User: The target is a type II toxin-antitoxin system RelE/ParE family toxin from Phenylobacterium sp., and the starting design is an 89-residue minibinder.

Target sequence: MVRSVSRYSEIVILSWGNDDAKAVFEGRSPRAVPTMILKRARRILAQLNAAAVIGDMGSPPGNMLHKLKGTNTWAVRVNEQHRVTLQWTDEGPEEVRLGDYH

Starting design: MDKEFLEFIERQLAEFYKQYMELFRALERGLLSEDDFFEFDNAYMDVVDAALDYVEEGTEETRRAVLEAMERARRVYEKRIAKARKAAQ

In silico complex, binder last:
């Protein structure tokens, strides 16, 4: 389907919760982030930066979007060990982190 | 921009999404590892991204990129669905 789009690129991500997330979003390859997940992590961060509502991050379902119980934090699965997490606010995503969550 | 190619892309994306959901259900049933599933997830999203590039630019290069991404996604699907079916036996 051809989508009707006319918009300017804006930075939607309002703040970074760690340097690794910012680095990956900006196209860098921080040492702490395994090379094998960089492509997917960058894609997830780009999706987040373009999201209009948190529900947008639920597609495709492999993102396994969920709210962490008892918090205002949402998680998107990068792989078995890594997640992108964020706080969704009325102005957009804040405290965006990329990390190992065991 | 070629309207017939766009219609082809739409039909192919619908088929790839059916394959995506089939593999996702296999993952939920424990018939695929996460690594195997994310191999297809990446290949599927590469098709989506290539299609968006074609919509934006409409060049022979972006058209070729769509077709190449689709071929890769088909090969990954065939490999992973065969593995999931064997695990189900």
């Amino acid at each position: 389907m051809v989508r009707s789009v006319s918009r300017y690129s804006e930075i939607v991500i309002l703040s970074w919760g760690n340097d690794d997330a910012k680095a990956v979003f900006e196209g860098r390859s921080p040492r702490a982030v395994p090379t094998m997940i960089l492509k997917r992590a960058r894609r997830i961060l780009a999706q987040l930066n373009a999201a209009a509502v948190i529900g947008d991050m639920g597609s495709p379902p492999g993102n396994m979007l969920h709210k962490l119980k008892g918090t205002n934090t949402w998680a998107v699965r990068v792989n078995e060990q890594h997640r992108v997490t964020l706080q969704w606010t009325d102005e957009g995503p804040e405290e965006v982190r990329l990390g190992d969550y065991h | 921009m070629d309207k017939e190619f766009l219609e082809f892309i739409e039909r192919q994306l619908a088929e790839f999404y059916k394959q995506y959901m089939e593999l996702f259900r296999a993952l939920e049933r424990g018939l695929l590892s996460e690594d195997d599933f994310f191999e297809f997830d990446n290949a599927y999203m590469d098709v989506v991204d290539a299609a968006l590039d074609y919509v934006e630019e409409g060049t022979e290069e972006t058209r070729r990129a769509v077709l190449e991404a689709m071929e890769r996604a088909r090969r990954v699907y065939e490999k992973r669905i065969a593995k999931a079916r064997k695990a189900a036996q």

How does the binder sit on the toxin?

Reply: It uses two helices. On binder helix 1, Tyr20, Met21 and Phe24 cover a patch formed by the target's Pro60, Pro61 and Gly62, with Phe37 and Met45 of helix 2 joining in. Helix 2 also lays Phe38 against target Arg40 and Asn79, and its acidic side chains pair with the target's Lys39, Arg40, Arg43 and Arg77. Every structure and outcome here is computed, with no measurements behind it.

User: Call the best design so far the template. Its Phe24 rests against target Pro61 and Gly62. Could lysine in place of Phe24 boost binding?

Reply: No, it is predicted to reduce binding greatly, and no reliable bound arrangement emerges. Lysine probably brings a charge into a nonpolar contact with nothing to compensate for the water it must shed.

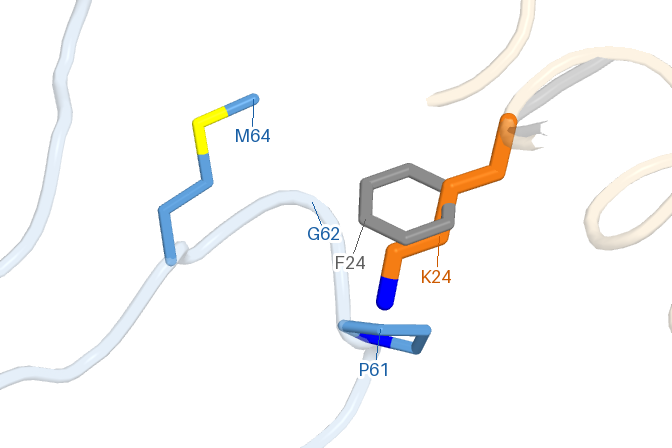
Lysine in place of Phe24, overlaid on the template's pose, with the old side chain gray, the new one orange and target Pro61, Gly62 and Met64 blue. Throughout, dashed lines are the polar contacts of just the one model drawn; only those that persist from model to model count as bonds in the text.

User: On helix 2, Phe38 touches target Arg40 and Asn79, while Asp46 forms salt bridges with target Lys39 and Arg43. How would you categorise arginine in place of Phe38 together with glycine in place of Asp46?

Reply: As strongly affinity-reducing in the prediction, with the binder's position left uncertain. The arginine may be repelled by target Arg40, while glycine gives up the salt bridges and can loosen a helix. Either change could be responsible.

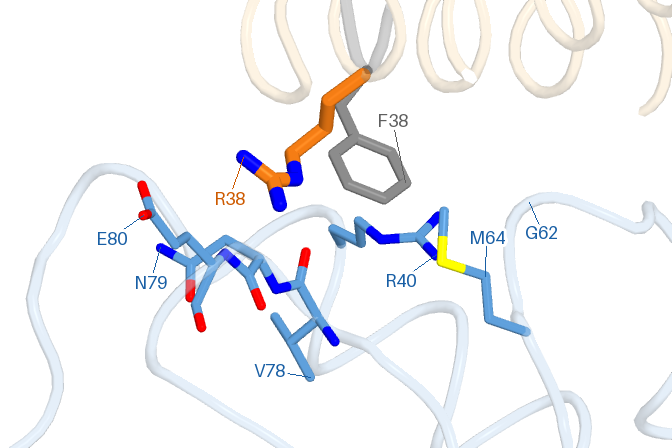
Arginine in place of Phe38, overlaid on the template's pose near target Arg40, Gly62 and Asn79.

User: Met21, on helix 1, leans on target Pro61. Does the binder gain or lose affinity with glycine in place of Met21?

Reply: It loses predicted affinity. Glycine keeps no lasting contact with the target, so the likely costs are less cover for Pro61 and a more flexible helix.

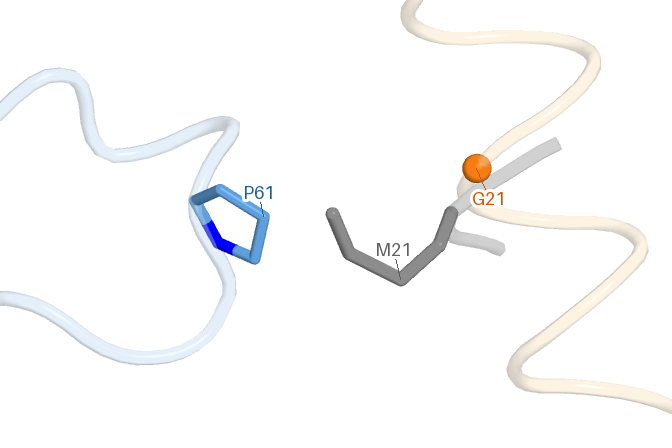
Glycine in place of Met21, beside target Pro61.

User: Its neighbour Tyr20 lies against target Pro60 and Pro61 and hydrogen-bonds to the backbone of Gly62. What would you anticipate from phenylalanine in place of Tyr20?

Reply: A steep decline in predicted binding, with no convincing docked position. Phenylalanine keeps the ring and lacks only the hydroxyl, which suggests that the hydrogen bond is important for seating the binder.

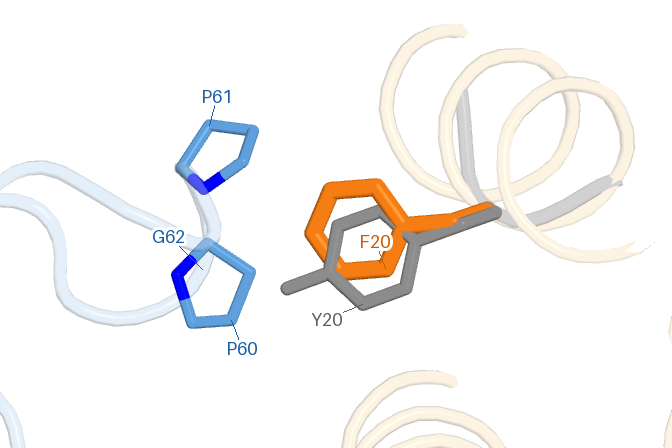
Phenylalanine in place of Tyr20, overlaid on the template's pose by target Pro60, Pro61 and Gly62.

User: Met45, on helix 2, contacts target Arg43 and Pro60. Could tyrosine in place of Met45 strengthen binding?

Reply: No, binding is expected to weaken. Tyrosine reaches the same two residues, but binder Asp46 loses its salt bridge to Arg43. The rigid ring may disturb an arrangement that flexible methionine accommodates.

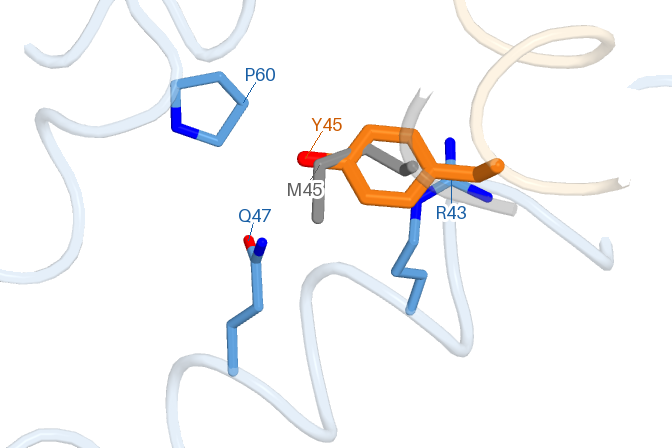
Tyrosine in place of Met45, with target Arg43, Gln47 and Pro60.

User: One turn along that helix, Asp49 forms a salt bridge with target Arg43. Is glutamine in place of Asp49 affinity-enhancing, affinity-reducing or neutral?

Reply: Affinity-enhancing, by the prediction, and this variant becomes the template. Gln49 has no persistent contact with the target, so the contacts don't explain the gain. Possibly removing a charge eases repulsion along an acidic helix, or glutamine's greater preference for helices helps.

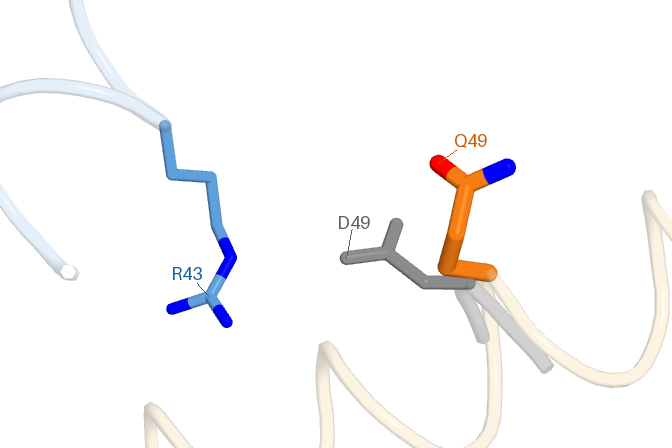
Glutamine in place of Asp49, near target Arg43.

User: Binder Tyr20 holds the target's two prolines and Gly62, and Asn42 on helix 2 hydrogen-bonds to target Arg43. With alanine in place of Tyr20 and glutamine in place of Asn42, is affinity gained or lost?

Reply: Much of the predicted affinity is lost, and the binder cannot be placed with confidence. Removing both ring and hydroxyl at position 20 could be enough, given the phenylalanine round, but the effect of Gln42 can't be separated out.

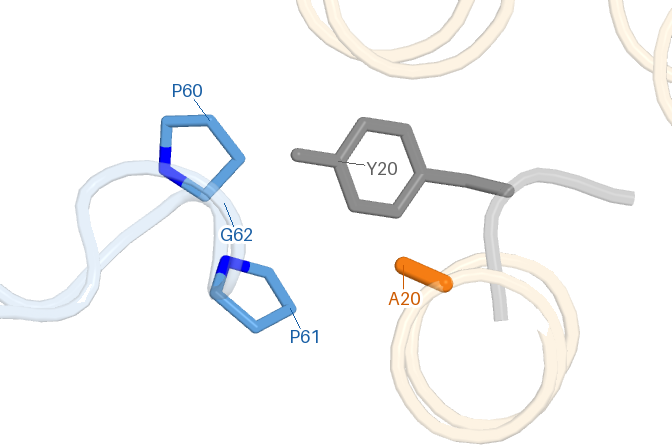
Alanine in place of Tyr20, with target Pro60, Pro61 and Gly62.

User: On helix 2, Glu34 touches target Arg77 and Glu80, making a salt bridge to the first and a hydrogen bond to the backbone of the second. Binder Phe38 meets target Arg40 and Asn79. What would you expect from aspartate in place of Glu34 plus tyrosine in place of Phe38?

Reply: An improvement in predicted binding, so both changes join Gln49 in the template. Asp34 keeps the salt bridge and hydrogen bond and now nestles against target Asn79 and Glu80. Tyr38 retains the old ring's contacts and also reaches target Gly62, hydrogen-bonding to its backbone. The hydroxyl may add an anchor and the shorter acid may fit more snugly, though neither can be credited alone.

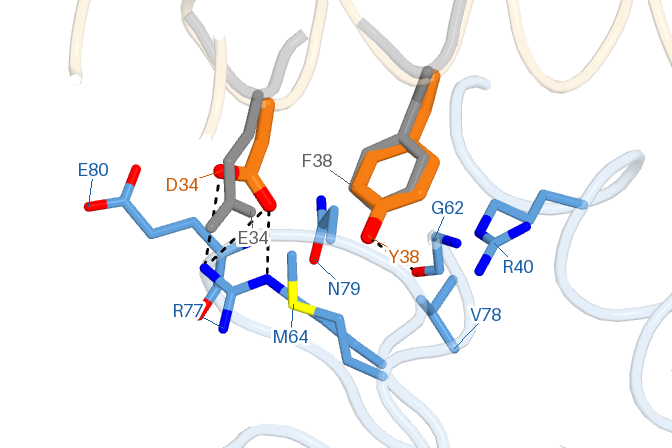
Tyrosine in place of Phe38 and aspartate in place of Glu34, with target Arg40, Gly62, Arg77, Asn79 and Glu80.

User: Leu52, further along helix 2, has no regular contact with the target. Could valine in place of Leu52 boost binding?

Reply: No, predicted binding stays about level, and the template keeps leucine. Valine doesn't engage the target either, so this position probably lies outside the interface.

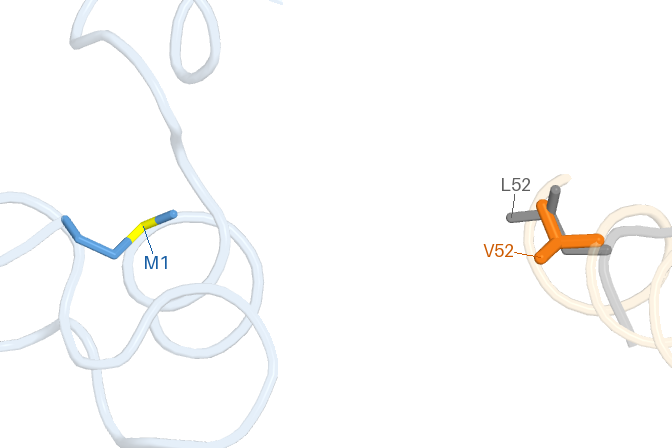
Valine in place of Leu52, with target Met1.

User: Arg72, on helix 3, sits near another positive charge, target Lys39. How would you classify aspartate in place of Arg72?

Reply: As affinity-neutral in the prediction, so Arg72 stays. The like-charge pairing disappears, but aspartate forms no stable contact of its own. Any repulsion there was presumably weak.

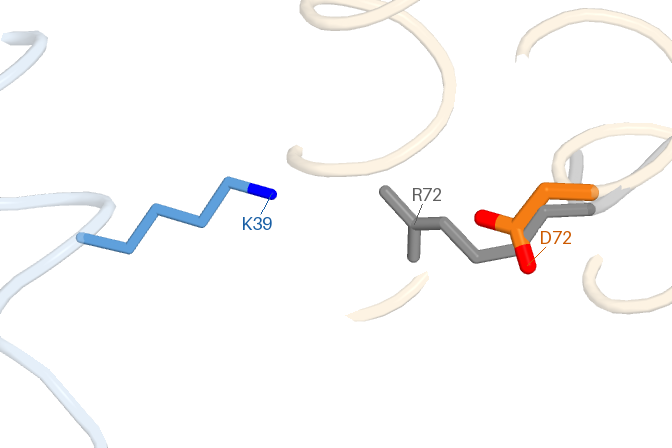
Aspartate in place of Arg72, with target Lys39.

User: Back on helix 2, Asp34 engages target Arg77, Asn79 and Glu80, and Asp41 pairs with target Arg40. Does affinity rise or fall with leucine in place of Asp34 and tryptophan in place of Asp41?

Reply: Predicted affinity falls sharply, and no dependable complex emerges. Neither new side chain can form a salt bridge, and tryptophan may also crowd the interface. The target's arginines seem to favor acidic partners here, but this round can't tell which change costs more.

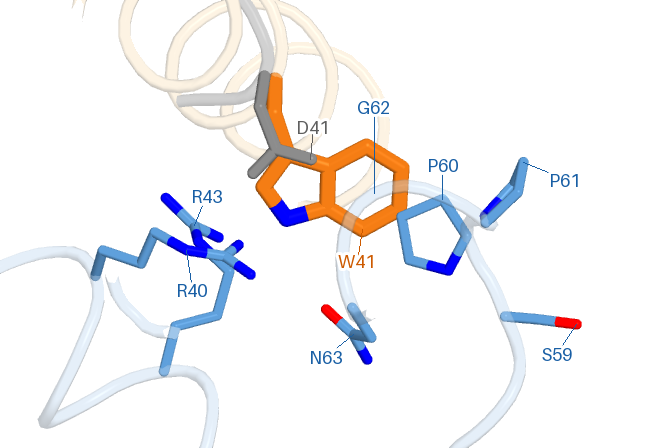
Tryptophan in place of Asp41, overlaid on the template's pose near target Arg40, Arg43 and Ser59 through Asn63.

User: Binder Met45 still lies against target Arg43 and Pro60. What would you anticipate from tyrosine in place of Met45 on the present template?

Reply: A decline in modelled binding. Tyrosine keeps both contacts and binder Asp41 gains a salt bridge to target Arg43, but binder Asp46 loses its own, and Tyr38 no longer presses against target Gly62. The ring appears to shift its neighbours at a net cost.

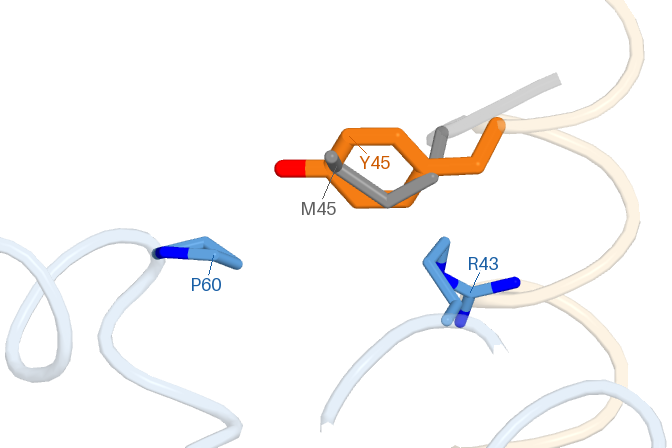
Tyrosine in place of Met45, with target Arg43 and Pro60.

User: Could asparagine in place of Met45, facing those same two target residues, improve binding?

Reply: No, it is predicted to reduce binding. Asparagine still touches target Arg43 but loses Pro60, probably because it is too short and polar to cover the proline ring.

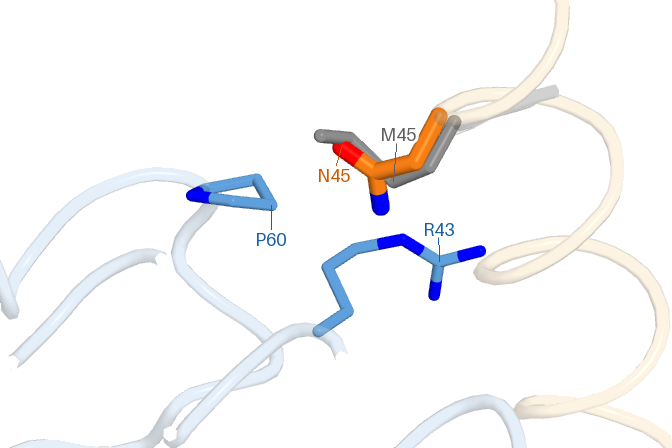
Asparagine in place of Met45, with target Arg43 and Pro60.

User: Binder Tyr20 has its ring on target Pro60 and Pro61 and its hydroxyl on Gly62. Which category fits valine in place of Tyr20?

Reply: Strongly affinity-reducing, according to the prediction, with no well-defined binding position. Valine has neither the reach nor the hydroxyl. As with phenylalanine and alanine, nonpolar character alone seems insufficient.

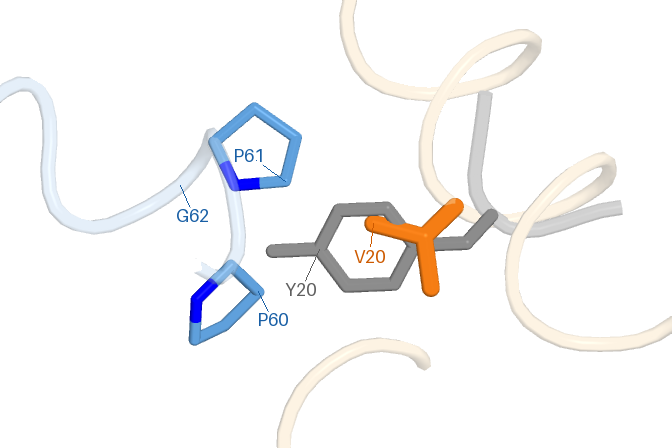
Valine in place of Tyr20, overlaid on the template's pose by target Pro60, Pro61 and Gly62.

User: Take tryptophan in place of Met45, at the contact with target Arg43 and Pro60. Does that gain or lose affinity relative to the template?

Reply: It loses a great deal of predicted affinity. Tryptophan touches both residues, yet binder Tyr20 loses its packing against target Pro61, as does binder Tyr38 against target Gly62. The bulky ring likely wedges the surfaces apart.

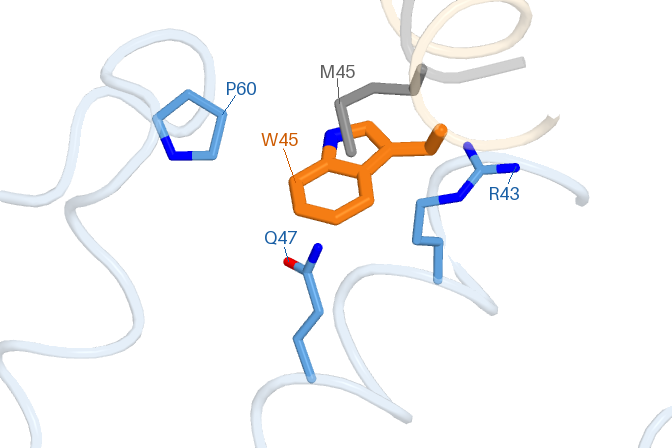
Tryptophan in place of Met45, with target Arg43, Gln47 and Pro60.

User: In the template, Phe24 on helix 1 contacts target Met64 as well as Pro61 and Gly62. What would you expect from methionine in place of Phe24?

Reply: Essentially no change in predicted binding, and the template keeps Phe24. Methionine preserves those contacts, while binder Asp35 picks up one with target Met36. Taken with the lysine round, this suggests the position needs a sizeable nonpolar side chain, though not necessarily a ring.

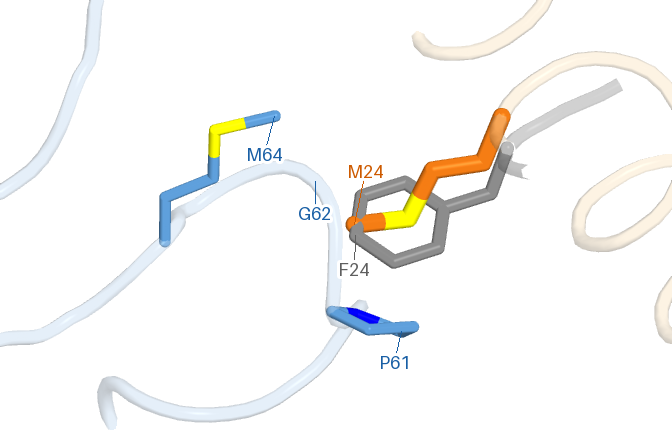
Methionine in place of Phe24, with target Pro61, Gly62 and Met64.

User: Which design is best overall?

Reply: The one with aspartate in place of Glu34, tyrosine in place of Phe38 and glutamine in place of Asp49. It is predicted to bind far better than the starting design, and its interface is modelled with confidence.

Final design: MDKEFLEFIERQLAEFYKQYMELFRALERGLLSDDDFYEFDNAYMDVVQAALDYVEEGTEETRRAVLEAMERARRVYEKRIAKARKAAQ

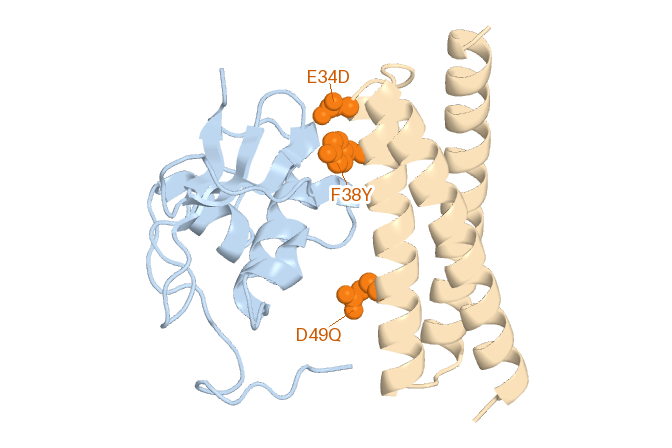
The whole final complex, with the target pale blue, the binder pale orange and the side chains that differ from the start as orange spheres.

User: What does this target want from a binder?

Reply: The predictions favor close nonpolar cover over target Pro60, Pro61, Gly62 and Met64, with hydrogen bonds to the Gly62 backbone. On the binder, that means tyrosine at 20, methionine rather than glycine at 21, and phenylalanine or methionine at 24, with Leu27 and Phe37 adding contact. At 45 they favor methionine, which seems long enough to reach target Pro60 and slim enough to leave its neighbours undisturbed.

Around that patch, the favored design sets binder Asp34 against target Arg77, Asp41 against Arg40, and Asp46 against Lys39 and Arg43. Binder Asp34 and Tyr38 are favored as a pair. Not every salt bridge helps, since neutral glutamine does better than aspartate at 49, and the changes at 52 and 72 matter little.

The predictions argue against losing the hydroxyl at binder position 20, putting lysine at 24, or placing a large ring or short polar side chain at 45. They also disfavor the paired changes that strip away acids at 34 and 41, or remove the acid at 46 while putting arginine at 38.